# A nanobody on the helices and loops of a radical SAM protein

Let's begin with the surface our binder covers. It belongs to a bacterial radical SAM protein, and it is built mostly from helices and loops, with aromatic rings, prolines and leucines lying among polar groups.

The target sequence is: MVEAGKKVKEAGISLSLTIILGLGGVERSKEHVFETARILTEIDPDYAGALTLTLVPGTPLYEQWQRNEFHPLTPFQFLEELRLIIENSDFTDCFFSSMHASNYLSLRGNLPRDKDRMLAELKEVLAARNPALLRPEFLRGL

Our starting nanobody, 113 residues long, is: QVQLQESGGGLVQPGGSLRLSCAASGTTLSLSNTGWYRQAPGKERELVASILYEGPTKYAESVEGRFTISRDNVKNTLYLQMNSLKPEDTAMYYCRDEEYDSWGQGTQVTVSS

This is the structural model for those sequences.
Amino acid sequence: MVEAGKKVKEAGISLSLTIILGLGGVERSKEHVFETARILTEIDPDYAGALTLTLVPGTPLYEQWQRNEFHPLTPFQFLEELRLIIENSDFTDCFFSSMHASNYLSLRGNLPRDKDRMLAELKEVLAARNPALLRPEFLRGL
Amino acid sequence: QVQLQESGGGLVQPGGSLRLSCAASGTTLSLSNTGWYRQAPGKERELVASILYEGPTKYAESVEGRFTISRDNVKNTLYLQMNSLKPEDTAMYYCRDEEYDSWGQGTQVTVSS
């Protein structure tokens, strides 16, 4: 992945990456963050999007959850992962967005230019821990 | 500050039913992964049922088909409907909010013939 992404960038082709928040679950959240940030920094894509993990019946990860072998993140834990990934990734010119339909906060900007603004928004939401700052419940489970 | 208050426990005969409630404040249960745990004397605390904020539920094998977890988002209250109770269901039952890693004080369920 990293090597192929570098070759695409070297050829002058625009590169877009998608990352998935919460793949490591509660126990491996820090590991997931560091690996994701490393990959984003090394590839330095032109566009990056974040999606929130959703457990789908019939998939291996759903079965792991059923067996108590995977512990999924909560909304504020997903936002903490997102904050850490943005904080620990270095970009030269990347449009970053978090656009998943179940996402709890709409967040986008150009990195590195908007990094401080994006982190300040995330830190404010995380410090308040106020569910009213998140997407309304009816958009997620009507 | 998160507070979880369990109620609805008591003494019941085998085959009976109880409905446990967990009233929450300082947290919004519909935005958290929540569950019921139990601890019998001399045993470790074990998961009984959980409900993800998205809605999916899971149950311990020993209670599947007999217990039902549910959540009332208006009342901000988690429930456990317990049917066909057995002596081995005797335990202290605890409500948990995973977002804040918070526990209630527990409510005792005793199933005795």
């Amino acid at each position: 992945m990293v090597e192929a992404g570098k070759k695409v960038k070297e050829a002058g082709i625009s590169l877009s990456l998608t990352i998935i928040l919460g793949l490591g679950g509660v126990e491996r959240s820090k590991e997931h963050v560091f690996e994701t940030a490393r990959i984003l920094t090394e590839i330095d894509p032109d566009y990056a999007g974040a999606l929130t993990l959703t457990l789908v019946p019939g998939t291996p990860l759903y079965e792991q959850w059923q067996r108590n072998e995977f512990h999924p993140l909560t909304p504020f834990q997903f936002l903490e992962e997102l904050r850490l990934i943005i904080e620990n990734s270095d970009f030269t010119d990347c449009f970053f967005s978090s656009m998943h339909a179940s996402n709890y906060l709409s967040l986008r900007g150009n990195l590195p230019r908007d990094k401080d603004r994006m982190l300040a928004e995330l830190k404010e939401v995380l410090a308040a821990r106020n569910p009213a700052l998140l997407r309304p419940e009816f958009l997620r489970g009507l | 500050q998160v507070q979880l208050q369990e109620s609805g426990g008591g003494l019941v005969q085998p085959g009976g039913s109880l409905r446990l409630s967990c009233a929450a404040s300082g947290t919004t249960l519909s935005l958290s992964n929540t569950g019921w745990y139990r601890q019998a004397p001399g045993k470790e605390r074990e998961l009984v049922a959980s409900i993800l904020y998205e809605g999916p539920t899971k149950y311990a094998e020993s209670v599947e088909g007999r217990f039902t977890i549910s959540r009332d988002n208006v009342k901000n209250t988690l429930y456990l409907q317990m049917n066909s109770l057995k002596p081995e269901d005797t335990a202290m039952y605890y409500c948990r909010d995973e977002e804040y890693d918070s526990w209630g004080q527990g409510t005792q369920v005793t199933v005795s013939s």

Every structure and binding outcome here is predicted by a model, and none is measured. Residues are numbered sequentially along each chain, without an antibody numbering scheme.

At the start, all three binding loops take part. In the binder's CDR1, Leu31 rests against target Pro131, while Asn33 meets target Thr74 and hydrogen-bonds to the backbone of target Pro72. In CDR2, Leu52, Pro56 and Lys58 gather around target Trp65, and Tyr53 lies against target Pro75 and Tyr104. In CDR3, Glu99 reaches target Thr74, Phe76 and Arg129. Each variant is built on the best design so far, which we'll call the current lead.

## The CDR3 edge and the patch around target Trp65

With Tyr100Glu in place, the binder is predicted to bind the target about as before. The binder's tyrosine only grazes target Arg129, whereas glutamate forms a salt bridge with it, and binder Leu31 picks up target Pro75. An exposed salt bridge may earn little more than it costs in displaced water. We keep the starting design.

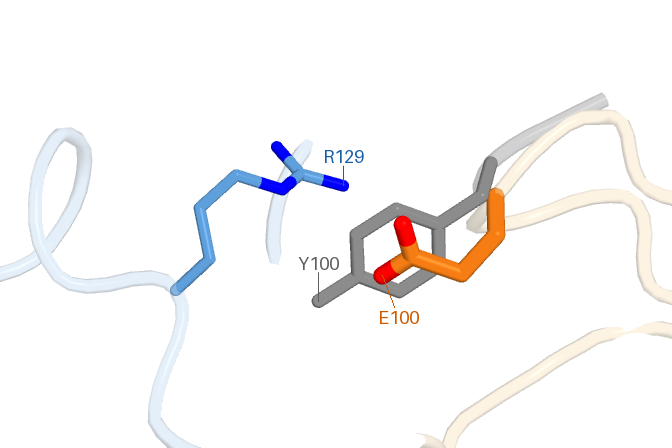
Binder swap Tyr100Glu beside target Arg129, with the old side chain in gray, the new one in orange and the target in blue. These views use one predicted model apiece and draw its polar contacts as dashes; the text goes by what most predictions agree on, which may be fewer bonds.

For the Leu52Phe + Pro56Val variant, the predicted affinity declines. In the current lead, both binder residues lean on target Trp65, and Leu52 also meets target Pro72. The variant cannot be placed reliably, so we have no new contacts to read. Phenylalanine may crowd this patch, but we can't separate the swaps, and neither is kept.

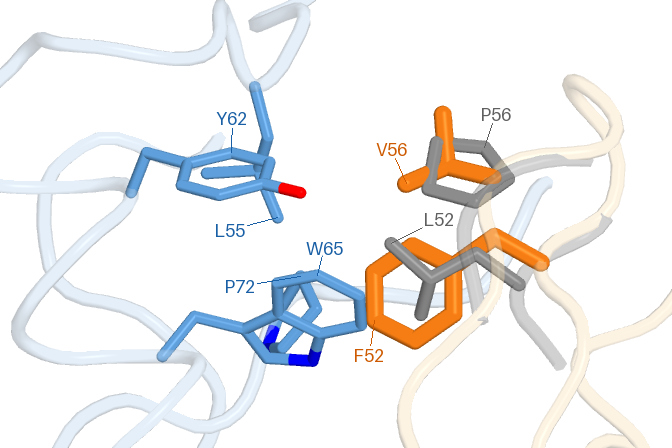
Binder swaps Leu52Phe + Pro56Val with target Leu55, Tyr62, Trp65 and Pro72.

Leu31Phe + Leu52Tyr lands in the class of compromised predicted affinity. The binder's leucines, one on target Pro131 and the other on target Trp65 and Pro72, both become aromatic, and no dependable pose emerges. Rigid rings may fit poorly at either site. Both leucines stay.

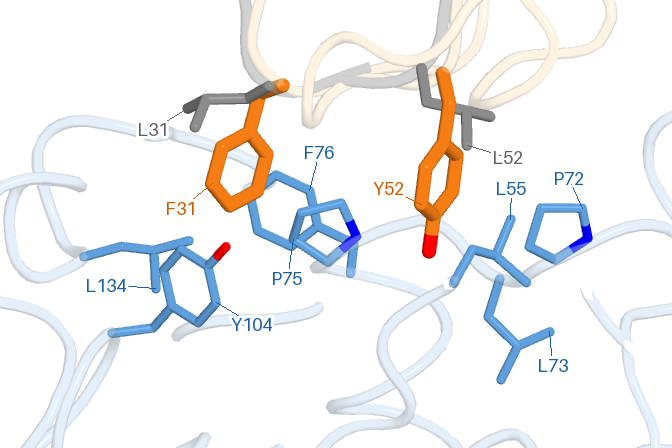
Binder swaps Leu31Phe + Leu52Tyr among target residues including Pro72, Pro75, Phe76 and Leu134.

Introducing Lys58Trp into the binder lowers its computed affinity. Consider what this lysine does: it lies along target Trp65 and Gln66, and hydrogen-bonds to target Asn68 and the Trp65 backbone. Tryptophan probably cannot copy that combination of a flexible stalk and a polar tip, though its own placement is uncertain. We retain the lysine.

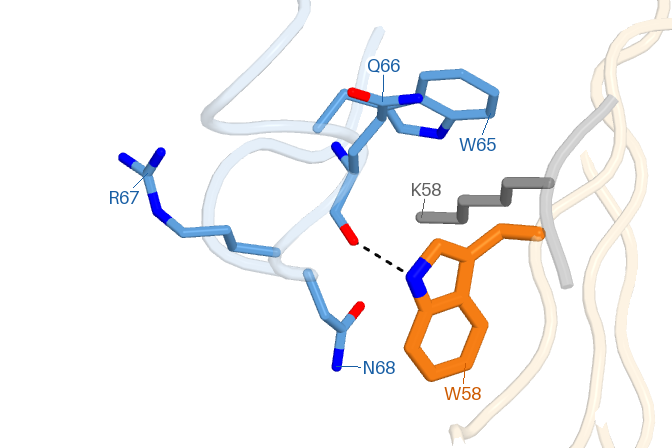
Binder swap Lys58Trp with target Trp65, Gln66, Arg67 and Asn68.

## CDR1 and the target loop from Pro72 to Thr74

The modelled grip of the Ser30Arg variant tightens greatly. Yet neither serine nor arginine holds a steady contact with the target. Binder Leu31 gains target Pro75, but that also happens with Tyr100Glu, to no clear benefit, so the contacts don't explain the result. This variant becomes the current lead.

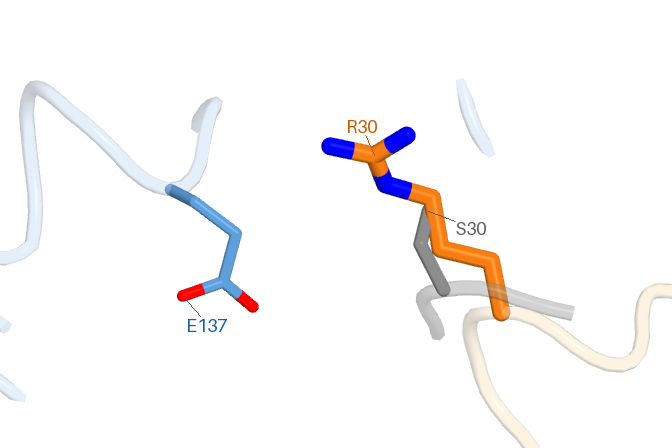
Binder swap Ser30Arg with target Glu137.

Once Asn33His is made, the binder is expected to bind more loosely. Histidine preserves the hydrogen bond to the target's Pro72 backbone and the contact with Thr74. It even adds a bond to the backbone of target Leu73 and presses against Pro72, while binder Glu99 gains contact with target Phe76. These additions don't account for the decline, a reminder that more contacts need not mean a better design. Asparagine stays.

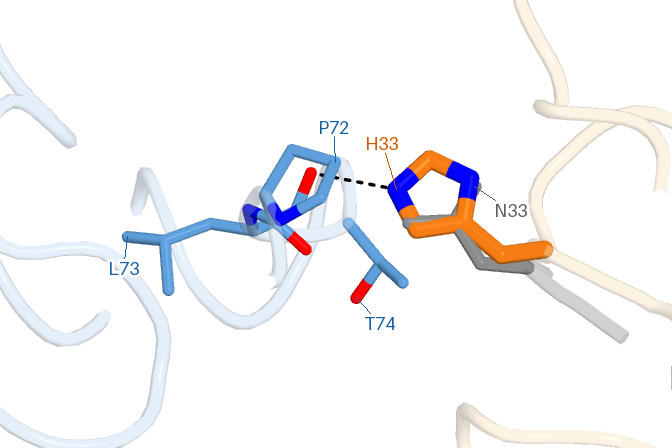
Binder swap Asn33His with target Pro72, Leu73 and Thr74.

For Asn33Asp + Leu52Asp, the computed affinity falls sharply, and the pose becomes unreliable. Aspartate lacks the amide with which binder Asn33 can donate a hydrogen bond to the target backbone. At binder position 52, it brings a charge to the rings of target Trp65 and Pro72. Either could be costly, and we discard the pair.

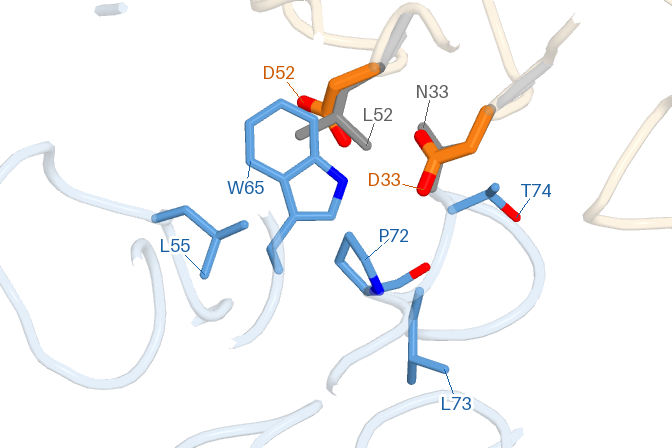
Binder swaps Asn33Asp + Leu52Asp, laid onto the earlier design's pose, with target Leu55, Trp65, Pro72, Leu73 and Thr74.

We can class the predicted affinity of Asn33Trp as severely compromised. Where asparagine bonds to the target's Pro72 backbone and touches Thr74, tryptophan yields no trustworthy arrangement. Taken with histidine, this suggests a spot that suits a small amide and has little room for rings. The current lead stands.

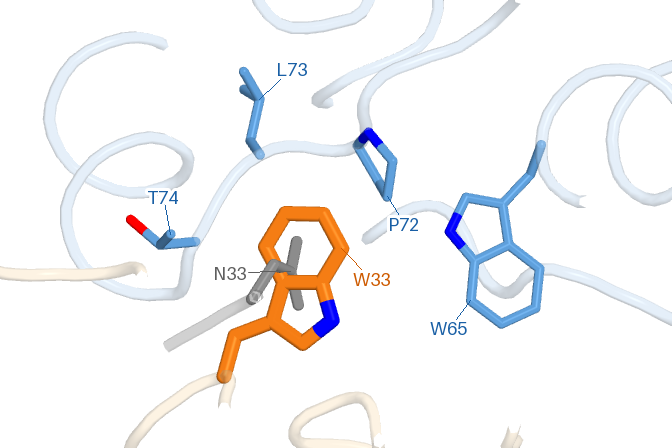
Binder swap Asn33Trp with target Trp65, Pro72, Leu73 and Thr74.

Introducing Ser32Ile + Leu52Phe greatly lowers the binder's expected affinity. Binder Ser32 only brushes target Thr74, while Leu52 sits on target Trp65 and Pro72. With both enlarged, the model cannot settle the complex. Phenylalanine at 52 again appears in a losing pair, which makes it a suspect, but isoleucine may contribute too. Neither goes forward.

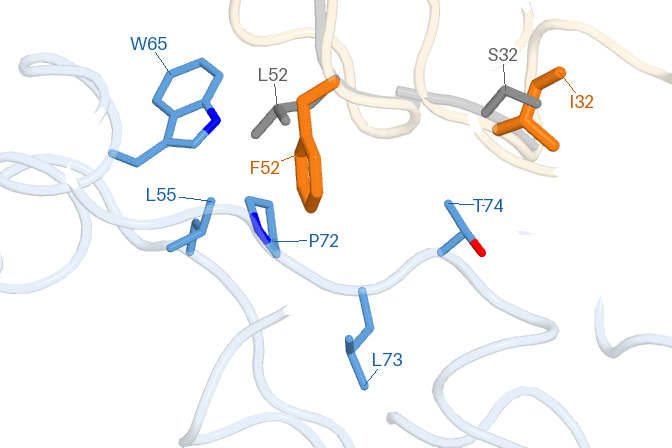
Binder swaps Ser32Ile + Leu52Phe with target Leu55, Trp65, Pro72, Leu73 and Thr74.

## The CDR3 rim and the CDR2 face

The predicted grip of the Glu98Pro variant neither tightens nor loosens appreciably. The binder's glutamate just skims target His71 and Gln77, and proline makes no lasting contact. Since we can remove a charge and constrain the backbone with so little effect, this side chain probably contributes little. We stay with the current lead.

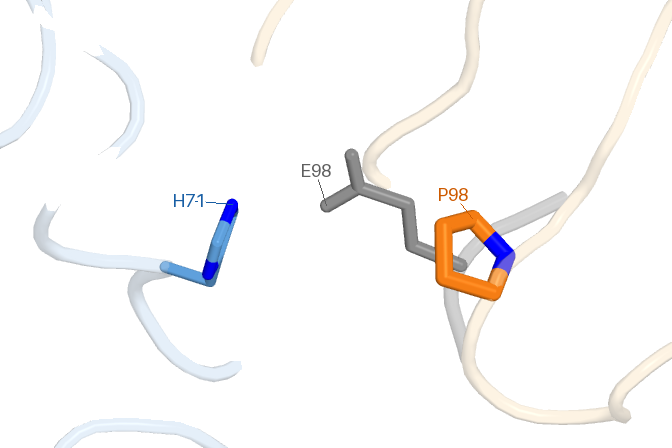
Binder swap Glu98Pro with target His71.

With Pro56Leu in place, the binder is predicted to bind more tightly. Both proline and leucine rest on target Trp65, so the partner is unchanged. Leucine may cover the indole ring better, or losing proline may let the loop relax, but the contacts don't tell us which. Leu56 joins Arg30 in the current lead.

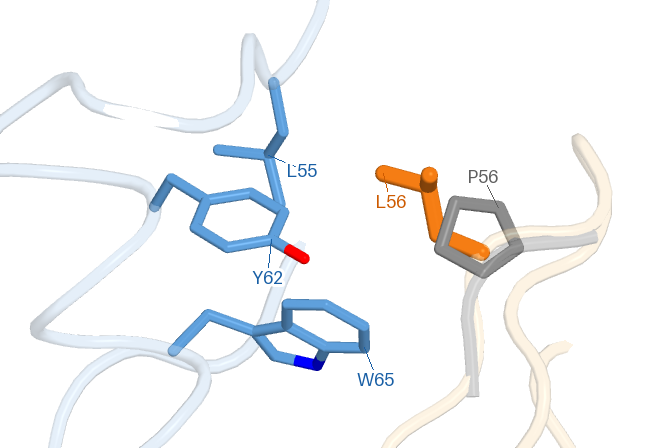
Binder swap Pro56Leu with target Leu55, Tyr62 and Trp65.

For the Leu52His variant, the modelled affinity declines. Histidine still meets target Trp65 and Pro72, and both it and binder Leu56 now reach target Leu55. Binder Glu54 also gains a salt bridge to target Arg140. A plausible inference is that a polar ring suits this hydrophobic patch less well than leucine, despite the additions. Here position 52 is tested alone, and we keep its leucine.

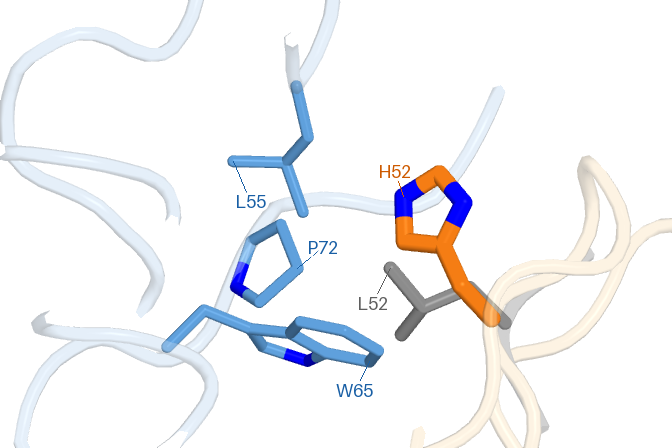
Binder swap Leu52His with target Leu55, Trp65 and Pro72.

## Around target Phe76 and Pro131

Arg30Lys belongs in the class of essentially unaltered predicted affinity. In the current lead, the binder's arginine makes glancing contact with target Pro131, while lysine finds no steady partner. Their similar showing suggests that positive charge or length may matter here more than a particular contact. Arginine remains.

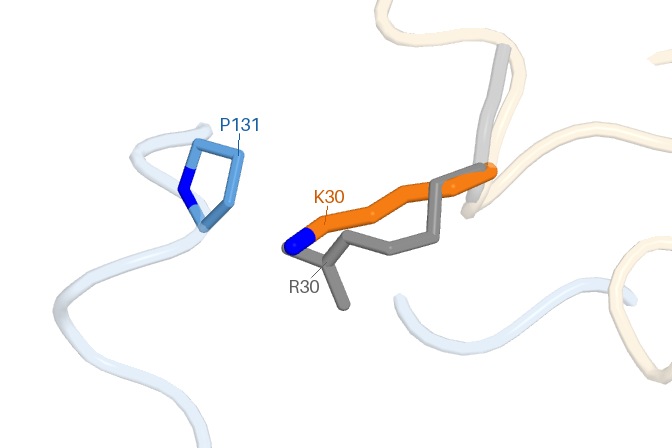
Binder swap Arg30Lys with target Pro131.

Introducing Thr28Ile + Leu31Met raises the binder's predicted affinity. Before the swaps, binder Thr28 hardly reaches target Pro131, and Leu31 lies against target Phe76, Pro131 and Leu134. Afterwards, Ile28 covers Pro131, while Met31 keeps Phe76 and trades the others for target Pro75, Phe138 and Leu142.

Elsewhere, binder Asn33 gains a hydrogen bond to the target's Leu73 backbone, and binder Glu99 and Tyr100 settle against target Phe76 and Arg129, respectively. Binder Tyr53 loses target Thr74. Isoleucine and flexible methionine seem to share out a broader hydrophobic surface, though neither can take the credit alone. Both enter the current lead.

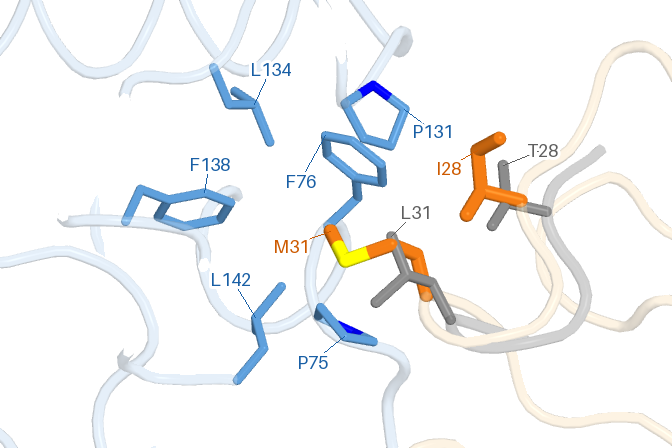
Binder swaps Thr28Ile + Leu31Met with target Pro75, Phe76, Pro131, Leu134, Phe138 and Leu142.

The computed grip of the Ser32Leu + Glu99Arg variant loosens greatly. Binder Ser32 lightly touches target Thr74 and Pro75, while Glu99 hydrogen-bonds to Thr74 and lies against it and target Phe76. The variant has no reliable pose. Leucine may crowd the loop, and arginine may disrupt the hydrogen bond or repel target Arg129, but these effects can't be untangled. We take neither swap.

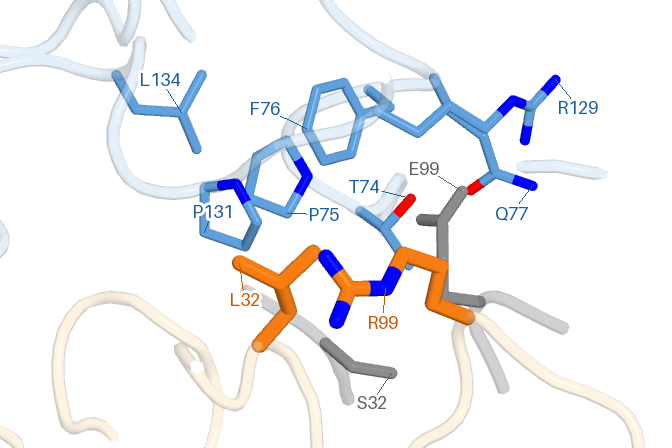
Binder swaps Ser32Leu + Glu99Arg among target residues including Thr74, Pro75, Phe76 and Arg129.

## The whole interface

The best design overall carries Thr28Ile + Ser30Arg + Leu31Met + Pro56Leu. It is predicted to bind far better than the start, with moderate confidence in the modelled interface.

Its sequence is: QVQLQESGGGLVQPGGSLRLSCAASGTILRMSNTGWYRQAPGKERELVASILYEGLTKYAESVEGRFTISRDNVKNTLYLQMNSLKPEDTAMYYCRDEEYDSWGQGTQVTVSS

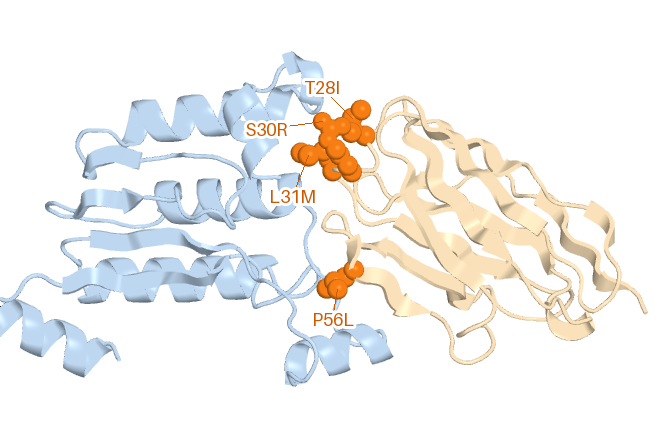
The whole final complex, with the target in pale blue, the binder in pale orange and the side chains that differ from the start as orange spheres.

So what does this target want? The predictions favor nonaromatic hydrophobic side chains on two patches. Binder Leu52 and Leu56 sit against target Trp65, reaching target Pro72 and Tyr62, respectively. Binder Ile28 and Met31, supported as a pair, cover target Pro131 and the surface around Phe76. Binder Tyr53, never varied, adds contact with target Pro75, Phe78 and Tyr104.

The predictions also favor keeping the binder's polar contacts: a small amide at 33 for the target's Pro72 and Leu73 backbone, lysine at 58 for target Trp65 and Asn68, and, less certainly, glutamate at 99 for target Thr74. A long, positive side chain is favored at binder position 30, although it has no steady partner. Binder positions 98 and 100 tolerate the swaps tried.

What the predictions disfavor in the binder is a ring at 33, histidine at 52 or tryptophan at 58. On the weaker evidence of paired swaps, they also caution against phenylalanine at 31, added bulk at 32, aspartate at 33 or 52, other rings at 52, and reversing the charge at 99.